A surface that mixes charged, polar and greasy groups asks a binder to do several kinds of chemistry at once, since every polar group it shields from water needs a new partner. The site considered here, on a bacterial DUF3892 domain-containing protein, is such a surface, assembled from strands, loops and helical segments.

Target sequence: MAKWADYLISAVRYNADHTHISQLKAHKDNDDTVGIGEVYERQAIVDAINNGTSFITVFKNSSGNWAKGQKVYVIKVQGVSYLKTVDNGKEEDNLENLPEF

The binder is a 92-residue helical minibinder with this starting sequence: HNMTPEEELEELEEELENFFRIAKNRFKRQRKRIRELRRELKEVGDKGSPRWKELFRRLKSAKRAYVDAIARFFRSLRNLRREIREIRRRIQ

The predicted pose of the binder on its target:
Amino acid sequence: MAKWADYLISAVRYNADHTHISQLKAHKDNDDTVGIGEVYERQAIVDAINNGTSFITVFKNSSGNWAKGQKVYVIKVQGVSYLKTVDNGKEEDNLENLPEF
Amino acid sequence: HNMTPEEELEELEEELENFFRIAKNRFKRQRKRIRELRRELKEVGDKGSPRWKELFRRLKSAKRAYVDAIARFFRSLRNLRREIREIRRRIQ
Repeated sequence: MAKWADYLISAVRYNADHTHISQLKAHKDNDDTVGIGEVYERQAIVDAINNGTSFITVFKNSSGNWAKGQKVYVIKVQGVSYLKTVDNGKEEDNLENLPEF
Repeated sequence: HNMTPEEELEELEEELENFFRIAKNRFKRQRKRIRELRRELKEVGDKGSPRWKELFRRLKSAKRAYVDAIARFFRSLRNLRREIREIRRRIQ
């Protein structure tokens, strides 16, 4: 199976007031299987992307297997960095559609 | 500065589009959270219970965070729109 990205994001956790993502669950994409998920602070993911590490979202399909989601990018708005996925016309394809952990 | 005013305008217009998209998704998430808390309060029902009181406290906090987020949104929007107007005047 071809590697999809350096890391796969499966879930998100928001801050207490639900205004932004505070943590993400990410898995190394080492081979044909998805590794054990580890929890990362949002800023660590932002920094890794800015240094060239690739991330995509993943979700479980109806067969219980991981399915490839969308690439994750960093954008800046008024000096603040945000994590986003490619907008393909489906509002459900962003990071906020991932399950919470 | 290193860019033409036309290039600066294009970047700011793209930033404004992203700003709206980010805000739309954030507000959608916050409204969903508030609806979920209201649903849980109904399911518990007993207003005297510790569980109901905790959920109610969370609901009040979520509503305050939503109002604060709206205020921040309008401040940022005002700033971005002012920057765009200033650059458009320079293009004449």

All structures and binding effects described here are inferred by computation, and none has been observed in an experiment. Each variant is made from the best design so far, the incumbent, and its changes are carried forward only if it scores above that design. Changes always refer to binder residues.

## Variant 1: F19S

F19S, in the binder's first helix, scores below the starting design. An aromatic ring gives way to a small polar group, but neither sequence can be placed reliably on the target, so contacts cannot explain the difference.

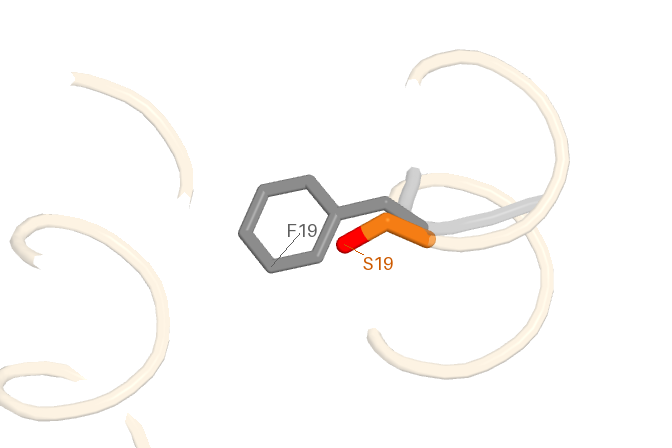
F19S, with the old binder laid onto the new pose, the old side chain gray and the new one orange; target residues, blue in close-ups, are too distant to be drawn here. These views use one predicted model apiece and draw its polar contacts as dashes; only those that persist from model to model count as bonds in the text.

## Variant 2: R29T and S76N

Combining R29T in the first helix with S76N in the second also scores below the start. The binder still has no dependable placement, and the effects of the two changes cannot be separated.

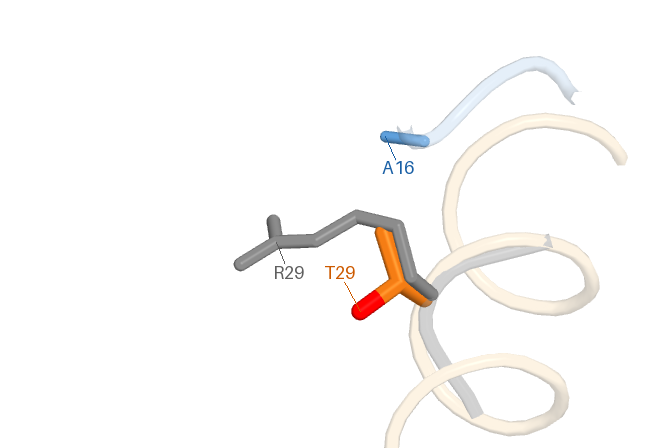
R29T near target A16, with the old binder laid onto the new pose.

## Variant 3: R33Y

R33Y, in the first helix, scores far above the start and becomes the incumbent. The binder now takes a defined position, with Y33 lying against the target's loop residues D17 and H18. A tyrosine ring is broader and less flexible than arginine's chain, which plausibly gives this loop a firmer surface to rest on.

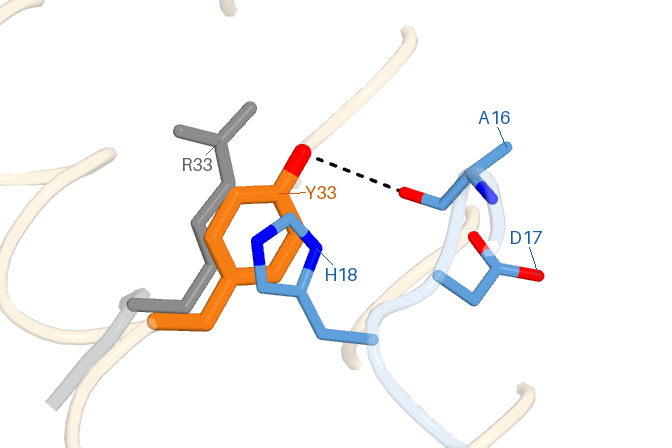
R33Y with target residues A16, D17 and H18.

## Variant 4: N25M and L80A

Together, N25M and L80A score far below the incumbent. Beforehand, N25 in the first helix grazes target D93 and E96, while L80 in the second rests against target Q78. Afterward, the binder's placement is uncertain. Methionine may suit the acidic patch poorly, or alanine may be too short to replace leucine's packing.

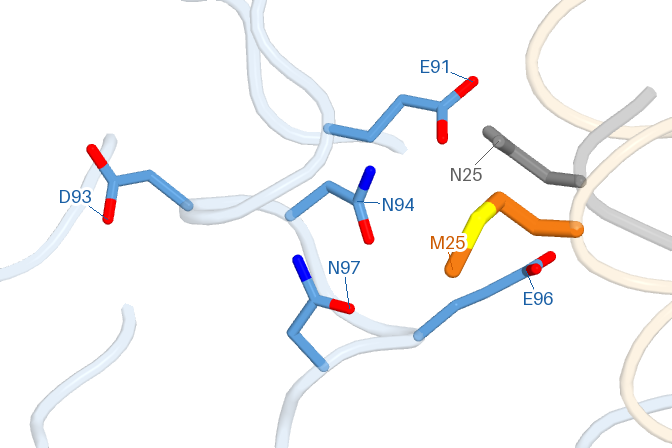
N25M with target residues E91, D93, N94, E96 and N97.

## Variant 5: Y33H

With Y33H, the design scores far below the incumbent. Replacing the tyrosine that covers target D17 and H18 leaves no reliable arrangement of the complex. Aromatic character alone therefore seems insufficient, perhaps because histidine's ring is smaller and more polar.

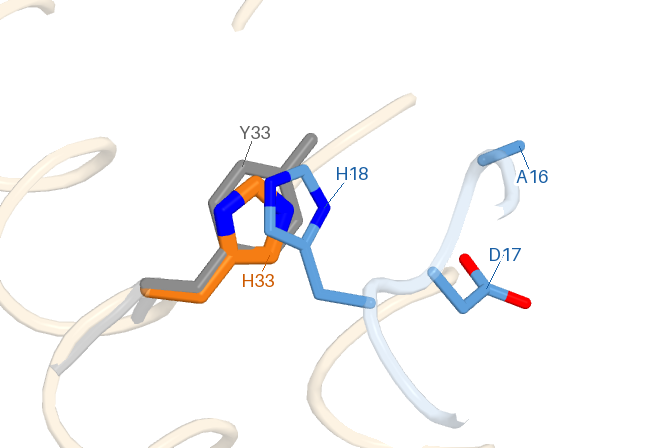
Y33H beside target A16, D17 and H18, with the variant laid onto the earlier design's pose.

## Variant 6: F19L and R21Y

The first-helix pair F19L and R21Y scores above the incumbent, and both changes are carried forward. Leucine meets target V77 as phenylalanine does. At binder position 21, arginine holds a positive charge close to that of target K84, whereas tyrosine lies against target K84, D87 and D93 and hydrogen-bonds to D93 and the T85 backbone. Binder N18 also gains a hydrogen bond to target K84.

Relief of charge repulsion is a reasonable explanation, although the leucine may contribute too.

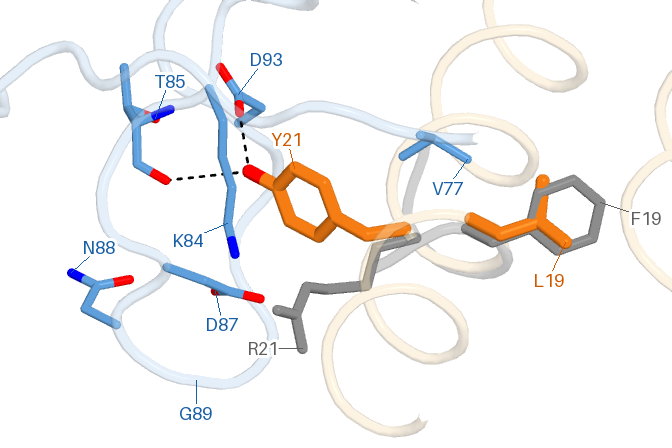
R21Y and F19L among target residues including V77, K84, T85, D87 and D93.

## Variant 7: L19V and Y21N

A variant carrying L19V and Y21N scores far below the incumbent. Valine hardly reaches target V77, asparagine finds no lasting partner, and binder N18 loses its bond to target K84. New contacts from binder R26 to target T19 and binder S76 to target Q78 do not compensate. Both side chains are shortened, so lost reach at either position could be responsible.

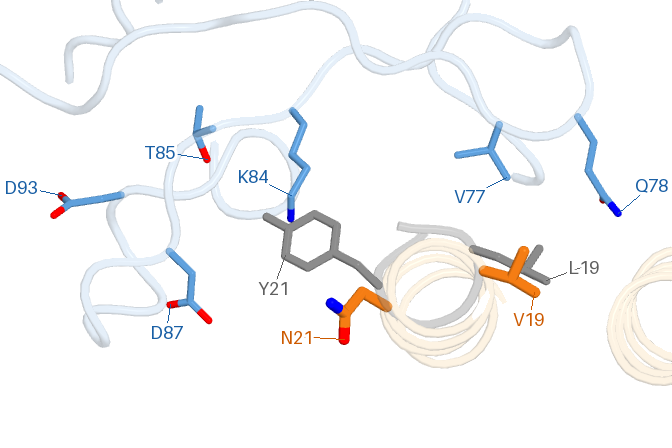
Y21N and L19V with target residues V77, Q78, K84, T85, D87 and D93.

## Variant 8: Y21Q and A65H

Y21Q with A65H scores far below the incumbent. Glutamine touches and hydrogen-bonds to target D87 but gives up tyrosine's contacts with target K84, T85 and D93. In the second helix, histidine sits against target D17 as alanine does, yet binder S61 loses its hydrogen bond to that aspartate, possibly through crowding. The salt bridge from binder K28 to target E92 also disappears. Either change could account for the drop.

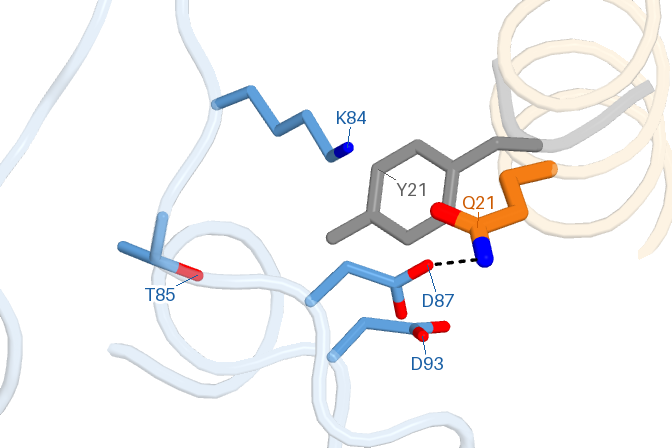
Y21Q with target residues K84, T85, D87 and D93.

## Variant 9: A62T and A69S

A62T and A69S, both in the second helix, score above the incumbent and are kept. Their own contacts are faint: T62 brushes target A16 as well as the D17 that alanine grazes, and S69 just reaches target T19, where alanine has no stable contact.

More happens on the first helix. Binder R26 settles against target T19, and binder Q30 gains packing with target H18 and a hydrogen bond to the D17 backbone. Meanwhile, binder Y33 stops packing against target D17, and binder K28 loses its salt bridge to target E92. The benefit may be indirect, a better seating on the loop, and cannot be assigned to either change alone.

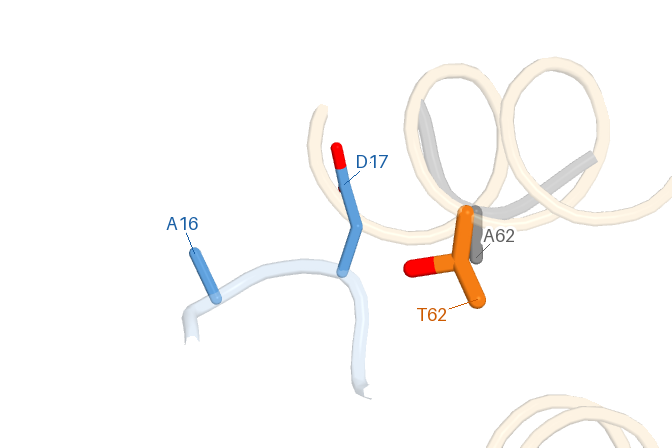
A62T with target residues A16 and D17.

## Variant 10: A65K and S76T

Introducing A65K and S76T gives a variant that scores far below the incumbent. Lysine might be expected to pair with target D17, but it only lies against it, with no salt bridge. Threonine makes fuller contact with target Q78 than serine does. Elsewhere, binder Q30 lets go of target D17 and H18, and binder N18 loses its bond to target K84. Added bulk at either second-helix position may unsettle the first helix.

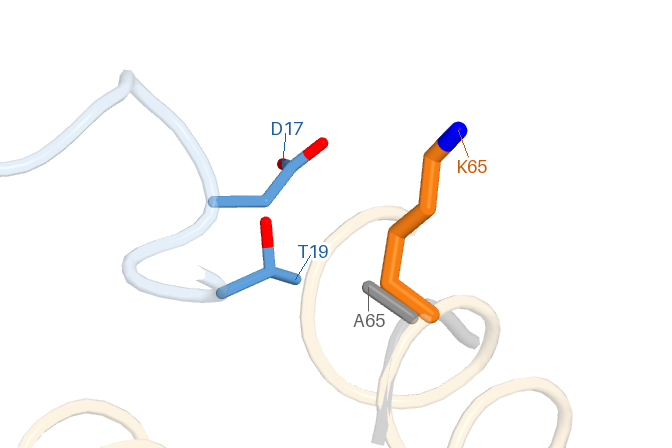
A65K with target residues D17 and T19.

## Variant 11: Y21R and Y33K

Y21R paired with Y33K scores below the incumbent. Y21, which by now simply rests on target K84, becomes an arginine that touches target D87 and bonds to its backbone. Lysine preserves the contact of position 33 with target H18, so a ring is not essential for that contact in this background.

Gains elsewhere include the salt bridge from binder K28 to target E92, but binder N18 loses its bond to target K84 and binder Q30 leaves target T19. The two tyrosines appear to fit better than two flexible cations, though their shares are unknown.

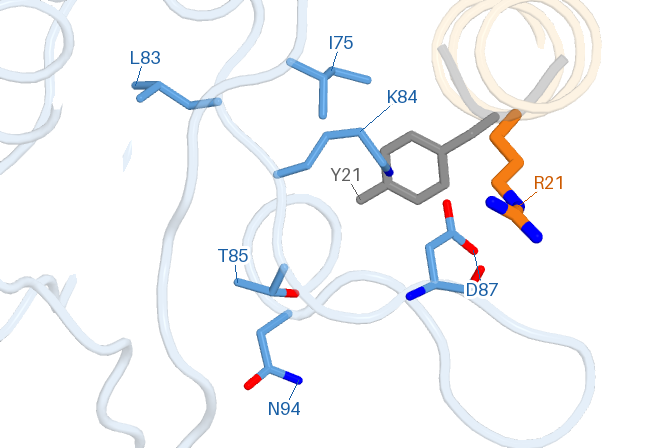
Y21R with target residues I75, L83, K84, T85, D87 and N94.

## Variant 12: N18D

On its own, N18D scores far below the incumbent. This first-helix asparagine lies against target I75 and hydrogen-bonds to target K84, both on strands. Aspartate looks like a natural partner for lysine, yet the binder can no longer be placed with confidence. Burying a charge beside isoleucine may cost more than the ion pair returns.

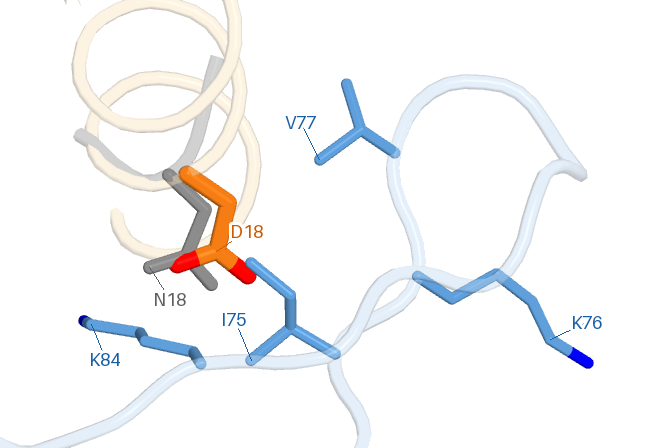
N18D near target I75, K76, V77 and K84, with the variant laid onto the earlier design's pose.

## Variant 13: L19F and Q30L

The combination of L19F and Q30L scores below the incumbent. Phenylalanine still meets target V77, although nearby binder E15 loses a hydrogen bond to target Q78, while binder S76 gains one. Leucine at position 30 keeps contact with target H18, but loses target T19 and has no amide to bond to the D17 backbone. Binder R26 also stops packing against target T19. Lost polar contacts around either change may explain the result.

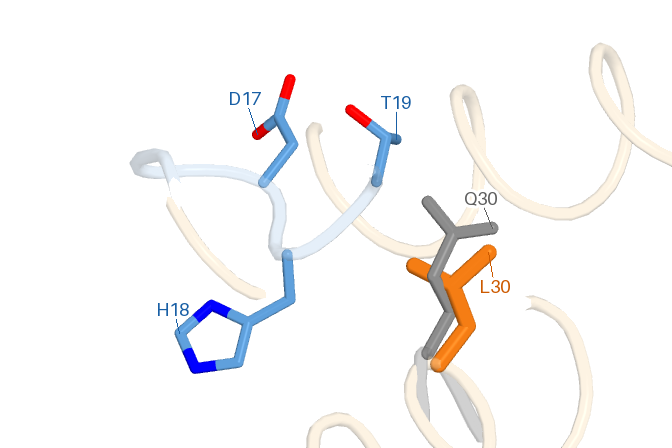
Q30L with target residues D17, H18 and T19.

## Variant 14: R72E

R72E scores about level with the incumbent and is not adopted. This second-helix arginine has no persistent target contact, and glutamate only skims target Y82. Reversing the charge probably matters little because the position lies at the edge of the interface.

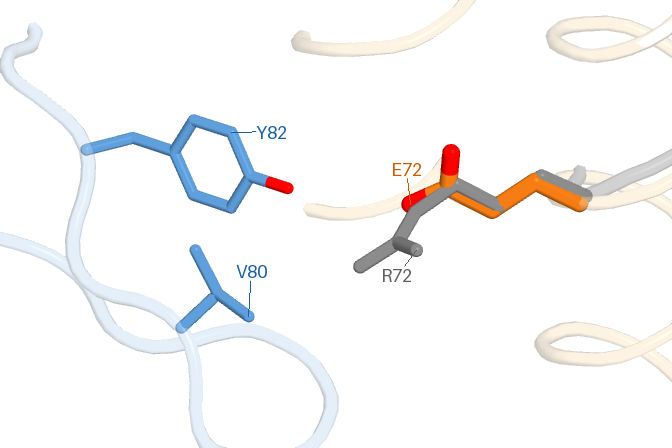
R72E with target residues V80 and Y82.

## Variant 15: L19F and R29K

When L19F accompanies R29K, the variant scores far below the incumbent. Contact with target V77 again survives. Binder R29 lies against target Y14 and H18, bonds to the H18 and T19 backbones, and forms a salt bridge with target E96. Lysine touches target Y14 and E96 and bonds to the E96 backbone, but loses the loop bonds and the salt bridge.

Arginine's guanidinium group can serve several partners across a wider span than lysine's amine. That suggests a cause, though R29K is not tested alone.

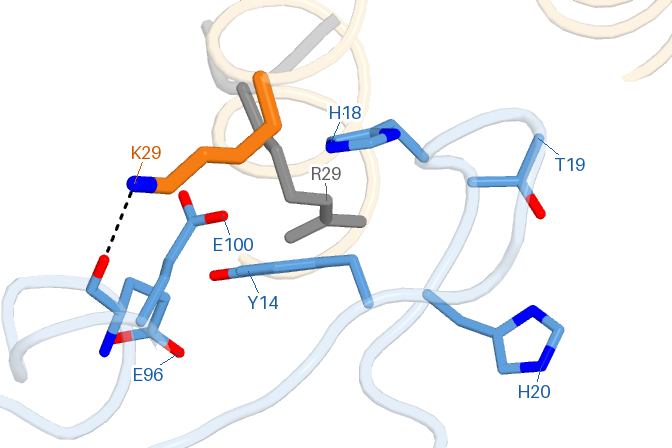
R29K with target residues Y14, H18, T19, H20, E96 and E100.

## Variant 16: Q30N

Q30N scores far below the incumbent, despite removing just one methylene group. Asparagine hydrogen-bonds to the backbone of target D17 and H18, but lacks glutamine's packing against target H18 and T19. Binder R26 and R29 also lose their packing against target T19 and H18, respectively. The shorter amide seems to make its bonds at the expense of the surrounding fit.

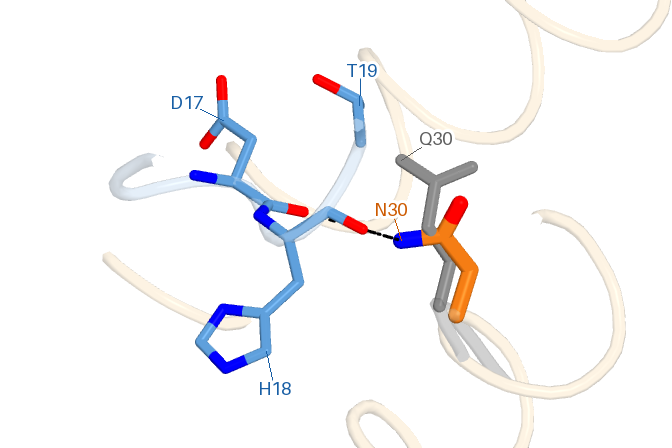
Q30N with target residues D17, H18 and T19.

## Variant 17: N18F and R26H

With N18F and R26H, the design scores far below the incumbent, and its position on the target becomes uncertain. Phenylalanine cannot reproduce asparagine's hydrogen bond to target K84 and may be too bulky beside target I75. Histidine may lack the reach that lets arginine lie along target T19 and bond to its backbone. Either loss could be enough.

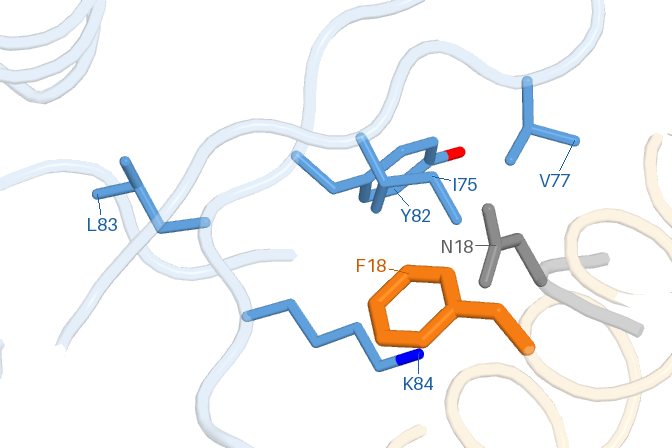
N18F with target residues I75, V77, Y82, L83 and K84.

## What the target asks of a binder

The best design overall is variant 9, which carries F19L, R21Y, Y33 from R33Y, A62T and A69S. It scores far above the start and has a confidently predicted interface.

Final sequence: HNMTPEEELEELEEELENLFYIAKNRFKRQRKYIRELRRELKEVGDKGSPRWKELFRRLKSTKRAYVDSIARFFRSLRNLRREIREIRRRIQ

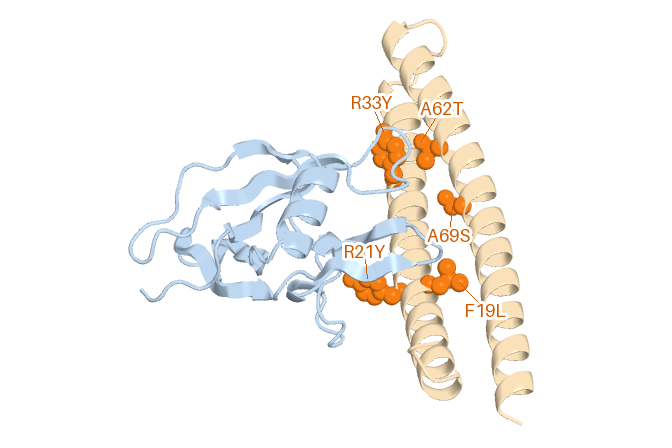
The whole final complex, with the target pale blue, the binder pale orange and side chains that differ from the start as orange spheres.

The predictions favor a first helix that spans the target's loop and strands. At the loop, target D17 to T19, they favor long side chains that both pack and hydrogen-bond to backbone: binder R26, R29 and Q30, with R29 also reaching target Y14 and E96. Tyrosine at binder position 33 rests on target H18 and is the clearest single gain.

Along the strands, the favored design has a neutral amide at binder position 18 for target I75 and K84, leucine at 19 for target V77, and tyrosine at 21 beside target K84. Binder E15 bonds to target Q78 and binder I22 covers target I75 and Y82, though neither is varied. Binder N25 adds a polar contact with target N94. The second helix lends support, with S61 and the small A65 at target D17, and binder L80 at target Q78.

Single changes argue against aspartate at binder position 18, asparagine at 30 and histidine at 33. Paired changes argue, less directly, against shorter side chains at 19 and 21, bulk at 65 and lysine at 29. Across this site, the predictions favor the reach and shape to combine packing with hydrogen bonds, and an opposite charge alone does not appear to be enough.